Scientist: The target is large ribosomal subunit protein bL9 from Nitrosospira multiformis, and the binder is a 94-residue minibinder.

Target sequence: MQIILMEKVVNLGQLGDVVKVKNGYARNFLIPQGKAKRATQAAVAEFESKRAELEKTQADILAAAQARAAKLEGLMLQVTQKAGVDGKLFGSVTNADIEDALKAQGFEVERSMIRMPQGSLKQVGDHPVTIVLHTDVAAHIIVSVLGESVS

Starting binder: SEQEKAEKKLAKELEKKLEKIDRLVKHDGVEDAKDYVMIVAEEYVFLLYYNEIVSDEFAKRAFEKLMKKLKKLYGKDKEFQKKERFWRRMLKDQ

Predicted complex (target, then binder):
């Protein structure tokens, strides 16, 4: 199916691009979510008539993501976990644990935005973690895992 | 051909994702690895959705190979069952 993008879509294209994708992807995800329309002459003409408005909307979304990233950048997030004397955690710090800690501090962050390519954290100490807020916007935080003795 | 090149690339990418899933499970255990394993799996599923030039038969085989790995790890997990149904619906050609 040929579609016109109504916004930037990761790994697919930019606002206004005409691309070809599988029908199920278009019909069950892109079109229902307003991310694309069928690339008819009418849809392309409609896009061109609204291009400036759509570009402004995408710029506003980017700017909002950048503002959120600025509030997160360099954040020291403290998470306490039970640990042995060697600094190994008895459990781990997962995406869900980091999501909960961020939400507890009033940040609107979902688990899917939290990047830990080497898996959960298993040691006390400071761990760099990346929060992806937008296709082109990320914040870099430090998750400080504090050891709690078992007594 | 372009199709054959794309299929070889996506087959290689699948093996990389399967290896990464194995490393995550080894590092964290099945339960703790789940959230990031789902992210890695979904990244590959989106590559299949994007790639119009691969055959439907290739896309189905690649998808089922990934699902076989995930079902072995998370087959009874309700969150995985929901994601698999969603991914299958999106991979269908009408």
């Amino acid at each position: 199916m040929q579609i016109i993008l109504m916004e930037k879509v990761v790994n697919l294209g930019q606002l206004g691009d005409v691309v070809k994708v599988k029908n199920g992807y278009a019909r069950n995800f892109l079109i229902p979510q307003g991310k694309a329309k069928r690339a008819t002459q009418a849809a392309v003409a409609e896009f061109e008539s609204k291009r400036a408005e759509l570009e402004k909307t995408q710029a506003d979304i980017l700017a909002a993501a950048q503002a959120r990233a600025a509030k997160l950048e360099g954040l020291m997030l403290q998470v306490t976990q039970k640990a042995g004397v060697d600094g190994k955690l008895f459990g781990s710090v997962t995406n869900a644990d980091i999501e909960d800690a961020l939400k507890a501090q009033g940040f609107e962050v979902e688990r899917s935005m939290i990047r830990m390519p080497q898996g959960s954290l298993k040691q006390v100490g400071d761990h760099p973690v990346t929060i992806v807020l937008h296709t082109d916007v990320a914040a870099h935080i430090i998750v400080s895992v504090l050891g709690e003795s078992v007594s | 051909s372009e199709q054959e090149k794309a299929e070889k690339k996506l087959a290689k990418e699948l093996e990389k994702k399967l290896e990464k899933i194995d490393r995550l499970v080894k590092h964290d255990g099945v339960e703790d690895a789940k959230d990031y394993v789902m992210i890695v799996a979904e990244e590959y599923v989106f590559l299949l959705y994007y790639n119009e030039i691969v055959s439907d038969e290739f896309a189905k085989r690649a998808f089922e190979k990934l699902m076989k790995k995930l079902k072995k790890l998370y087959g009874k997990d309700k969150e995985f069952q929901k994601k698999e149904r969603f991914w299958r619906r999106m991979l269908k050609d009408q």

How does it sit?

Colleague: Binder H27 and D28, on helix 1, meet the target loop around S120. On helix 2, D35 pairs with target R111, while Y49 and Y50 rest against target Y25 and L12, respectively. Helix 4 and the tail meet the target helix from N23 to F29. These structures, and all the outcomes we discuss, are computed rather than measured. The starting design is our reference until a variant beats it.

Scientist: Take binder replacements E52Q/A59S/F86L. E52 lies against target K20, A59 has no consistent contact, and F86 grazes target F29.

Colleague: Predicted affinity decreases. The model cannot place this variant reliably, and the effects of the three replacements cannot be separated.

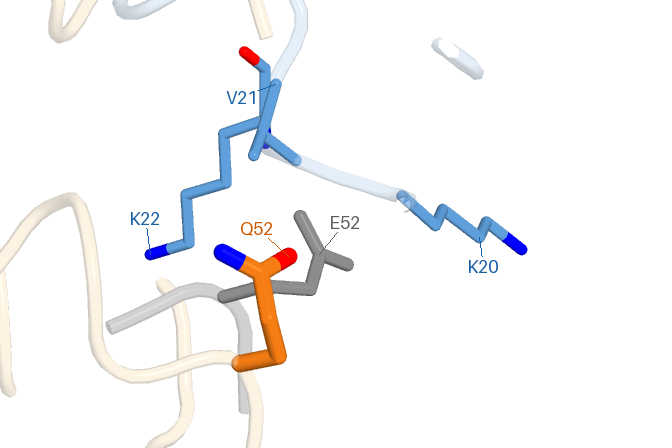
Binder E52Q near target K20, V21 and K22, with the old side chain gray, the new one orange and target residues blue. Here and below, any dashes link polar atoms that lie close in one sampled model; the text follows the consensus of the predictions, so the two can differ.

Scientist: What about D56W? That helix 3 aspartate forms a salt bridge with target K22.

Colleague: The variant is less likely to bind, by the model, and its placement is uncertain. Tryptophan is bulky and uncharged, so losing the charge pair is a plausible cause.

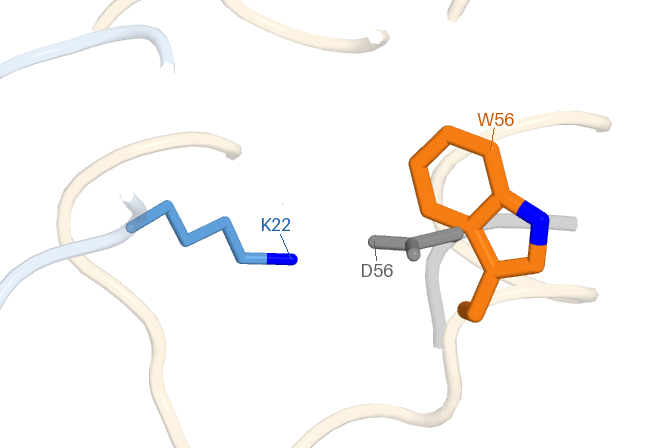
Binder D56W beside target K22.

Scientist: And D35Y/D56E/R89L? The aspartates pair with target R111 and K22, and R89, on helix 4, hydrogen-bonds to target N28.

Colleague: Predicted affinity falls, with no dependable arrangement to inspect. D56E keeps its charge while the others lose theirs, but any of them could be responsible.

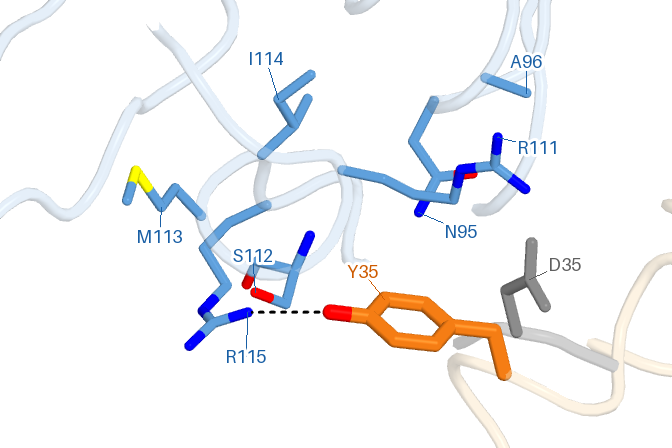
Binder D35Y near target N95, R111 and R115.

Scientist: H27 hydrogen-bonds to the backbone of target Q118, lies along G119, S120 and K122, and bonds to K122 through its own backbone. What does H27N do?

Colleague: It lowers predicted affinity and leaves the binding geometry unresolved. Asparagine can form hydrogen bonds too, but may lack the ring's reach and packing surface.

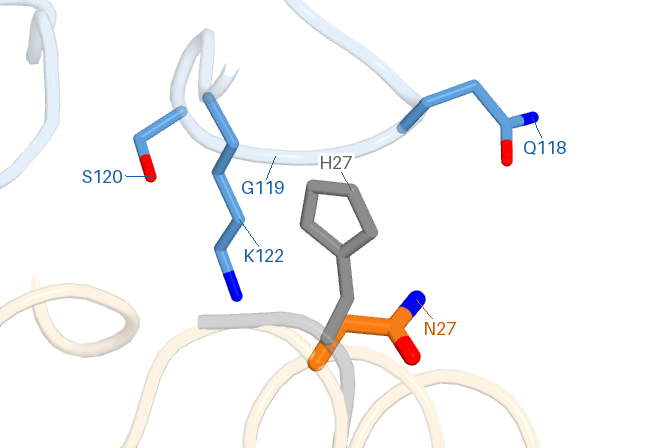
Binder H27N with target Q118, G119, S120 and K122.

Scientist: In the tail, K92 shares a backbone hydrogen bond with target G24. How does K92N fare?

Colleague: Predicted affinity is about the same. N92 has no lasting contact, but binder D93 now touches target G24 and forms a salt bridge with R27, perhaps compensating. The replacement is not kept.

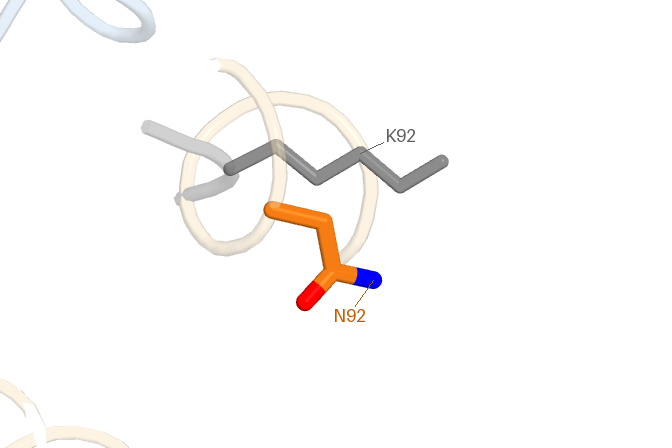
Binder K92N, with no target residue close enough to draw.

Scientist: Consider D28K/M90R/K92S. D28 hydrogen-bonds to target S120, M90 touches target N28 and F29, and the backbones of M90 and K92 bond to target Y25 and G24.

Colleague: By the model, binding becomes less likely, and no reliable complex emerges. Lysine could disrupt the S120 bonds, and arginine may suit the aromatic patch poorly, but neither effect is isolated.

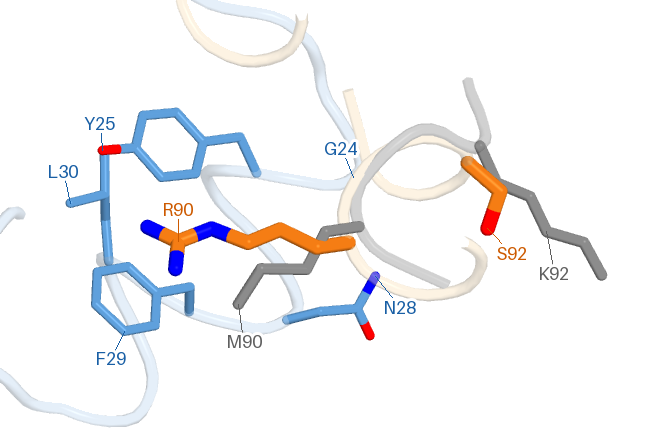
Binder M90R/K92S, laid onto the earlier design's pose, near target G24, Y25, N28 and F29.

Scientist: I39, on helix 2, only brushes target S112 and R115. What happens with I39E?

Colleague: Predicted affinity hardly moves, so I39 stays. The glutamate forms a salt bridge with target R115, and contacts shift at binder Y36 and Y50. The new pair may only repay the cost of taking its charges out of water.

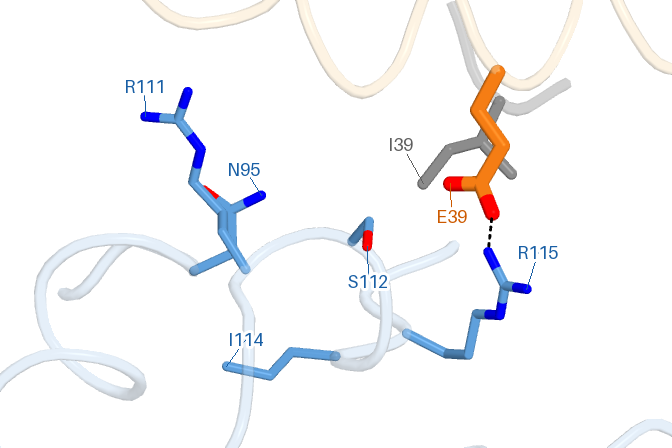
Binder I39E near target R111, S112 and R115.

Scientist: How about E52K alone, where the loop glutamate rests against target K20?

Colleague: Predicted affinity drops, and the model is unsure where the binder sits. A positive charge near target K20 and K22 probably brings repulsion.

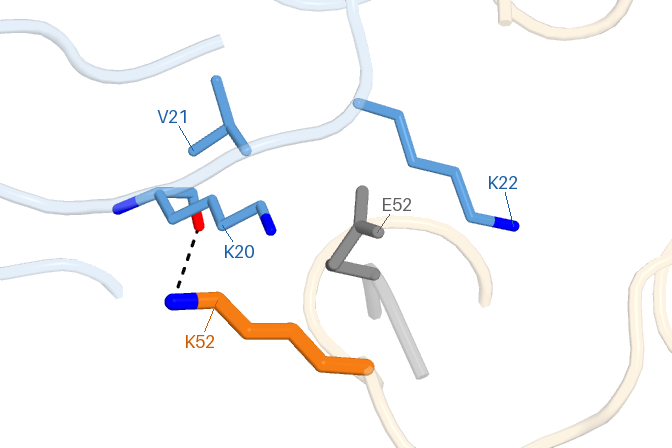
Binder E52K beside target K20, V21 and K22.

Scientist: Y36, on helix 2, lies against target R115, M116 and P117. Does Y36F matter?

Colleague: The variant is about as likely to bind, by the model, and is not kept. Phenylalanine still touches target M116 but otherwise meets N95, G119 and S120. The hydroxyl appears dispensable.

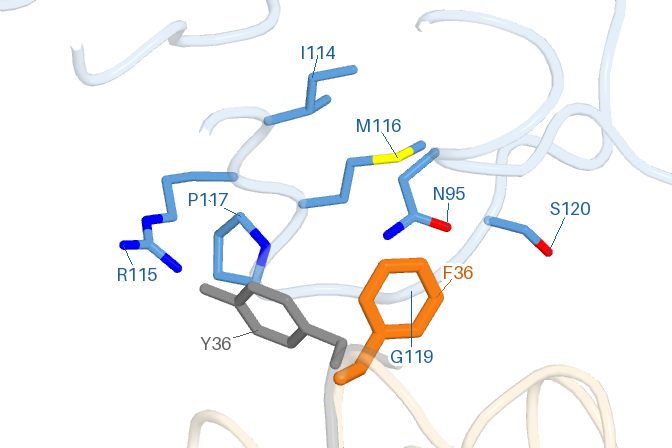
Binder Y36F near target N95, R115, M116, P117, G119 and S120.

Scientist: What of D32R/E52D/K92L? D32, on helix 2, skims target S92, E52 touches target K20, and K92 has its backbone bond to target G24.

Colleague: Predicted affinity stays level. R32 hydrogen-bonds to target S92, and D52 adds a salt bridge with target K22. L92 disengages, while binder D93 bonds to target G24, R27 and N28. Gains and losses may cancel, and the starting design remains the reference.

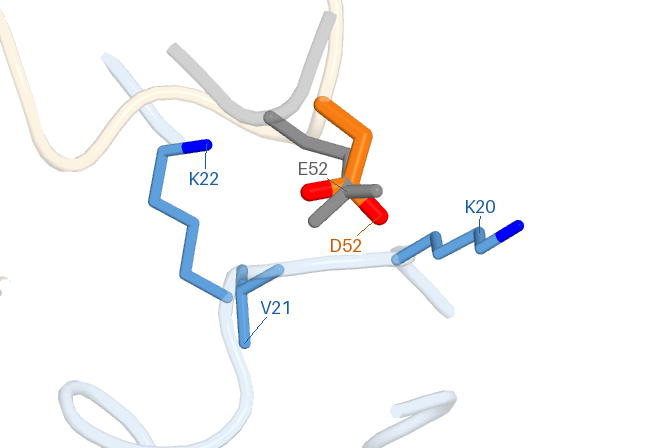
Binder E52D with target K20, V21 and K22.

Scientist: Y49, near the end of helix 2, leans on target Y25. What does Y49G give?

Colleague: Predicted affinity increases, and this becomes the reference. G49 makes a backbone-to-backbone hydrogen bond with target K22, the backbone of binder V54 also bonds to K22, and binder F46 now meets target Y25. Removing the large ring probably lets the chains approach more closely.

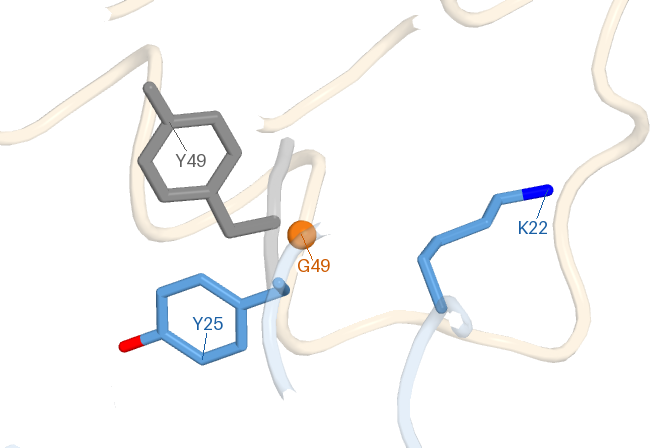
Binder Y49G beside target K22 and Y25.

Scientist: On that background, take D35E/L48H/N51H. D35 pairs with target R111, while L48 and N51, where helix 2 runs into the loop, graze target K22.

Colleague: This one is less likely to bind, by the model. E35 trades the salt bridge for a hydrogen bond to target N95. H48 takes over target N11 and L12 from binder Y50, H51 touches target Y25, and G49 loses its backbone bond. The new contacts seem not to repay those displaced, though no single replacement can be blamed.

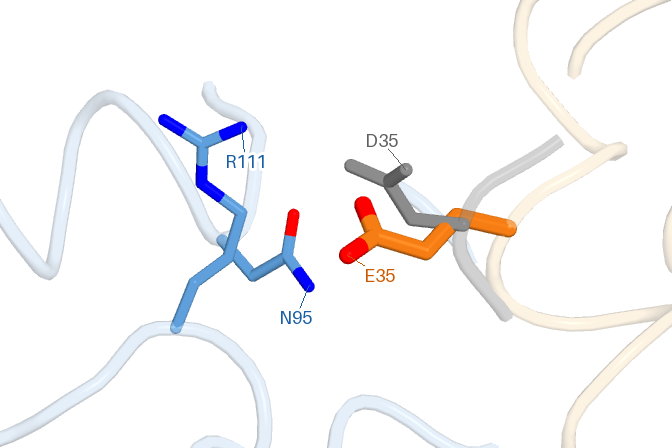
Binder D35E with target N95 and R111.

Scientist: In the reference, E52 touches target K20 and V21. What about E52A?

Colleague: Predicted affinity is essentially unchanged, so the reference stands. Alanine keeps both contacts, suggesting that the negative charge is unnecessary here.

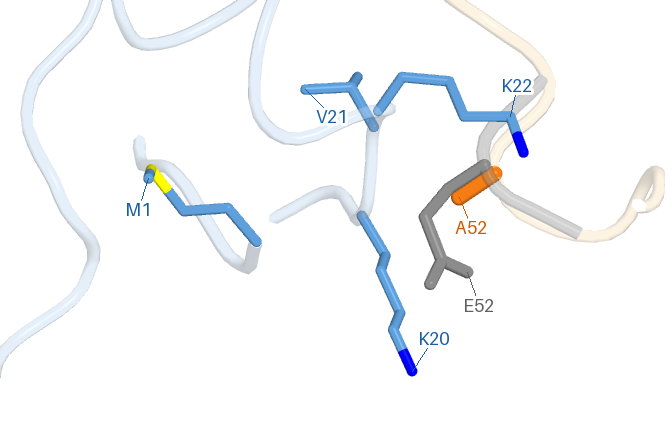
Binder E52A near target M1, K20, V21 and K22.

Scientist: Y50 hydrogen-bonds to the backbone of target N11 and rests against N11, L12 and Y25. How does Y50Q compare?

Colleague: Predicted affinity increases greatly, making this the reference. Glutamine hydrogen-bonds to target Y25 and the V10 backbone while still touching L12 and Y25. Its slimmer, flexible side chain can both donate and accept hydrogen bonds, which probably suits this site better than a rigid ring.

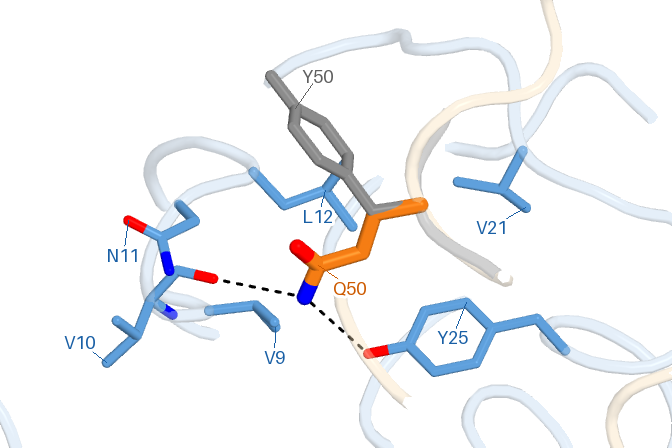
Binder Y50Q among target V10, N11, L12 and Y25.

Scientist: With Q50 in place, E52 still touches target K20 and V21. What does E52A do now?

Colleague: Again there is no appreciable change in predicted affinity. The same contacts persist, so a short side chain seems sufficient, but the reference keeps E52.

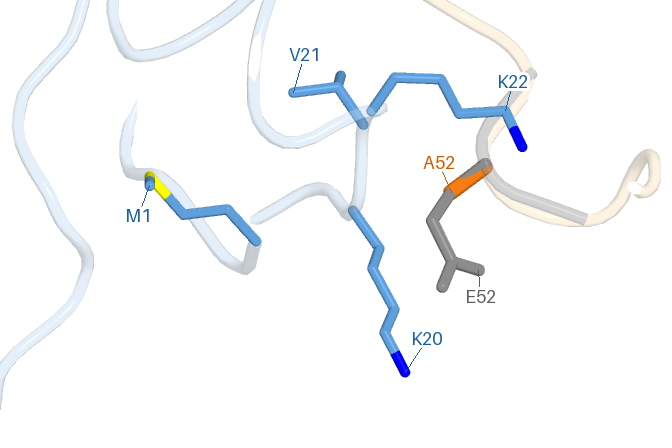
Binder E52A beside target M1, K20, V21 and K22.

Scientist: And Y36N/E52A/M90V? Y36 lies along target R115 to P117, and E52 against target K20 and V21. M90 touches target Y25 and F29, with a backbone bond to Y25.

Colleague: The variant is more likely to bind, by the model, and all three replacements enter the reference. N36 hydrogen-bonds to target N95, A52 keeps its contacts, and V90 holds target Y25 but leaves F29. Binder D32, D35 and I39 gain contacts with target S92, N95 and R115, respectively, while binder H27 and L47 lose theirs with target S120 and N11. Since E52A alone is neutral, the gain probably involves Y36N, M90V or both.

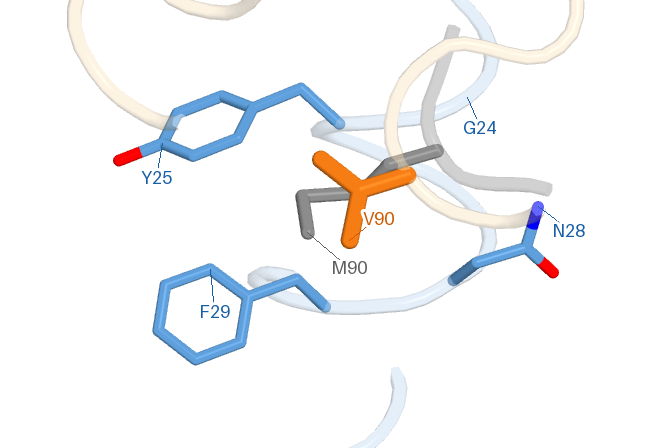
Binder M90V near target G24, Y25, N28 and F29.

Scientist: V90 now sits against target Y25 and shares a backbone bond with it. What follows from V90E?

Colleague: Predicted affinity decreases sharply. That backbone bond survives, but the side chain shifts from target Y25 to F29, and binder Q94 loses its backbone bond to target R27. Placing a charge against this aromatic patch is probably costly.

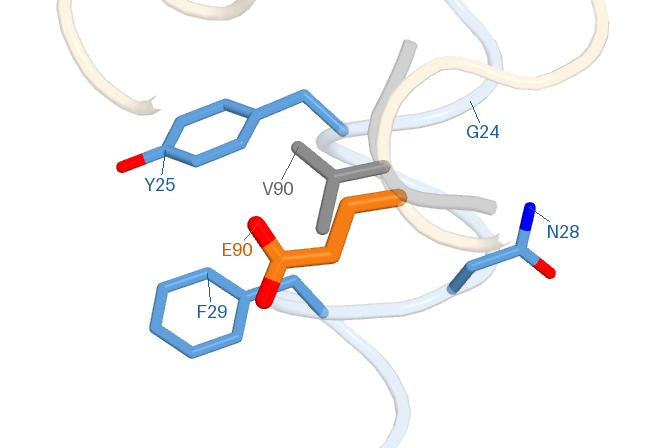
Binder V90E with target G24, Y25, N28 and F29.

Scientist: Which design comes out best overall?

Colleague: The one carrying Y36N/Y49G/Y50Q/E52A/M90V. Its predicted affinity is far above the start's, and its interface is modelled with confidence.

Final binder: SEQEKAEKKLAKELEKKLEKIDRLVKHDGVEDAKDNVMIVAEEYVFLLGQNAIVSDEFAKRAFEKLMKKLKKLYGKDKEFQKKERFWRRVLKDQ

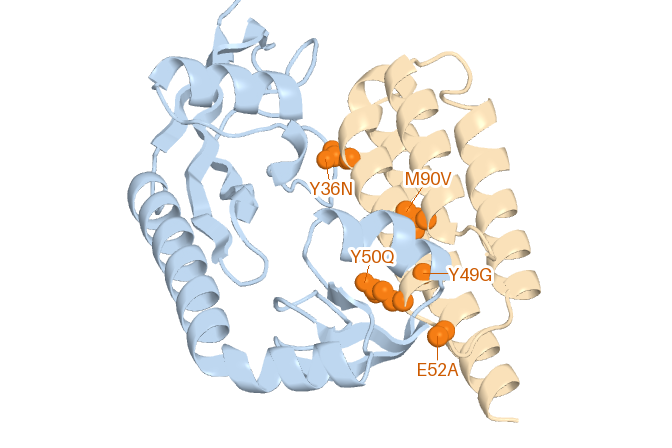
The whole final complex, with the target pale blue, the binder pale orange and side chains that differ from the start as orange spheres.

Scientist: So what does this target want from a binder?

Colleague: The predictions most clearly favor a close fit around target K22 and Y25. Glycine at binder position 49 allows a backbone bond, and glutamine at 50 bonds to target V10 and Y25. Binder F46, F86 and a nonpolar residue at 90 cover target Y25 and F29. Valine at 90 and asparagine at 36 are favored as part of a combination.

They also favor keeping binder H27 against the target loop around G119, and D56 opposite target K22. Binder D28, D35 and R89 hold target S120, R111 and N28, although their replacements only appear in groups. Binder position 92 is tolerant, and 52 can be small or acidic.

By the model, the things to avoid are tyrosine's bulk at 49 and 50, a positive charge at 52 and a charged side chain at 90. An extra salt bridge, as at 39, need not raise predicted affinity.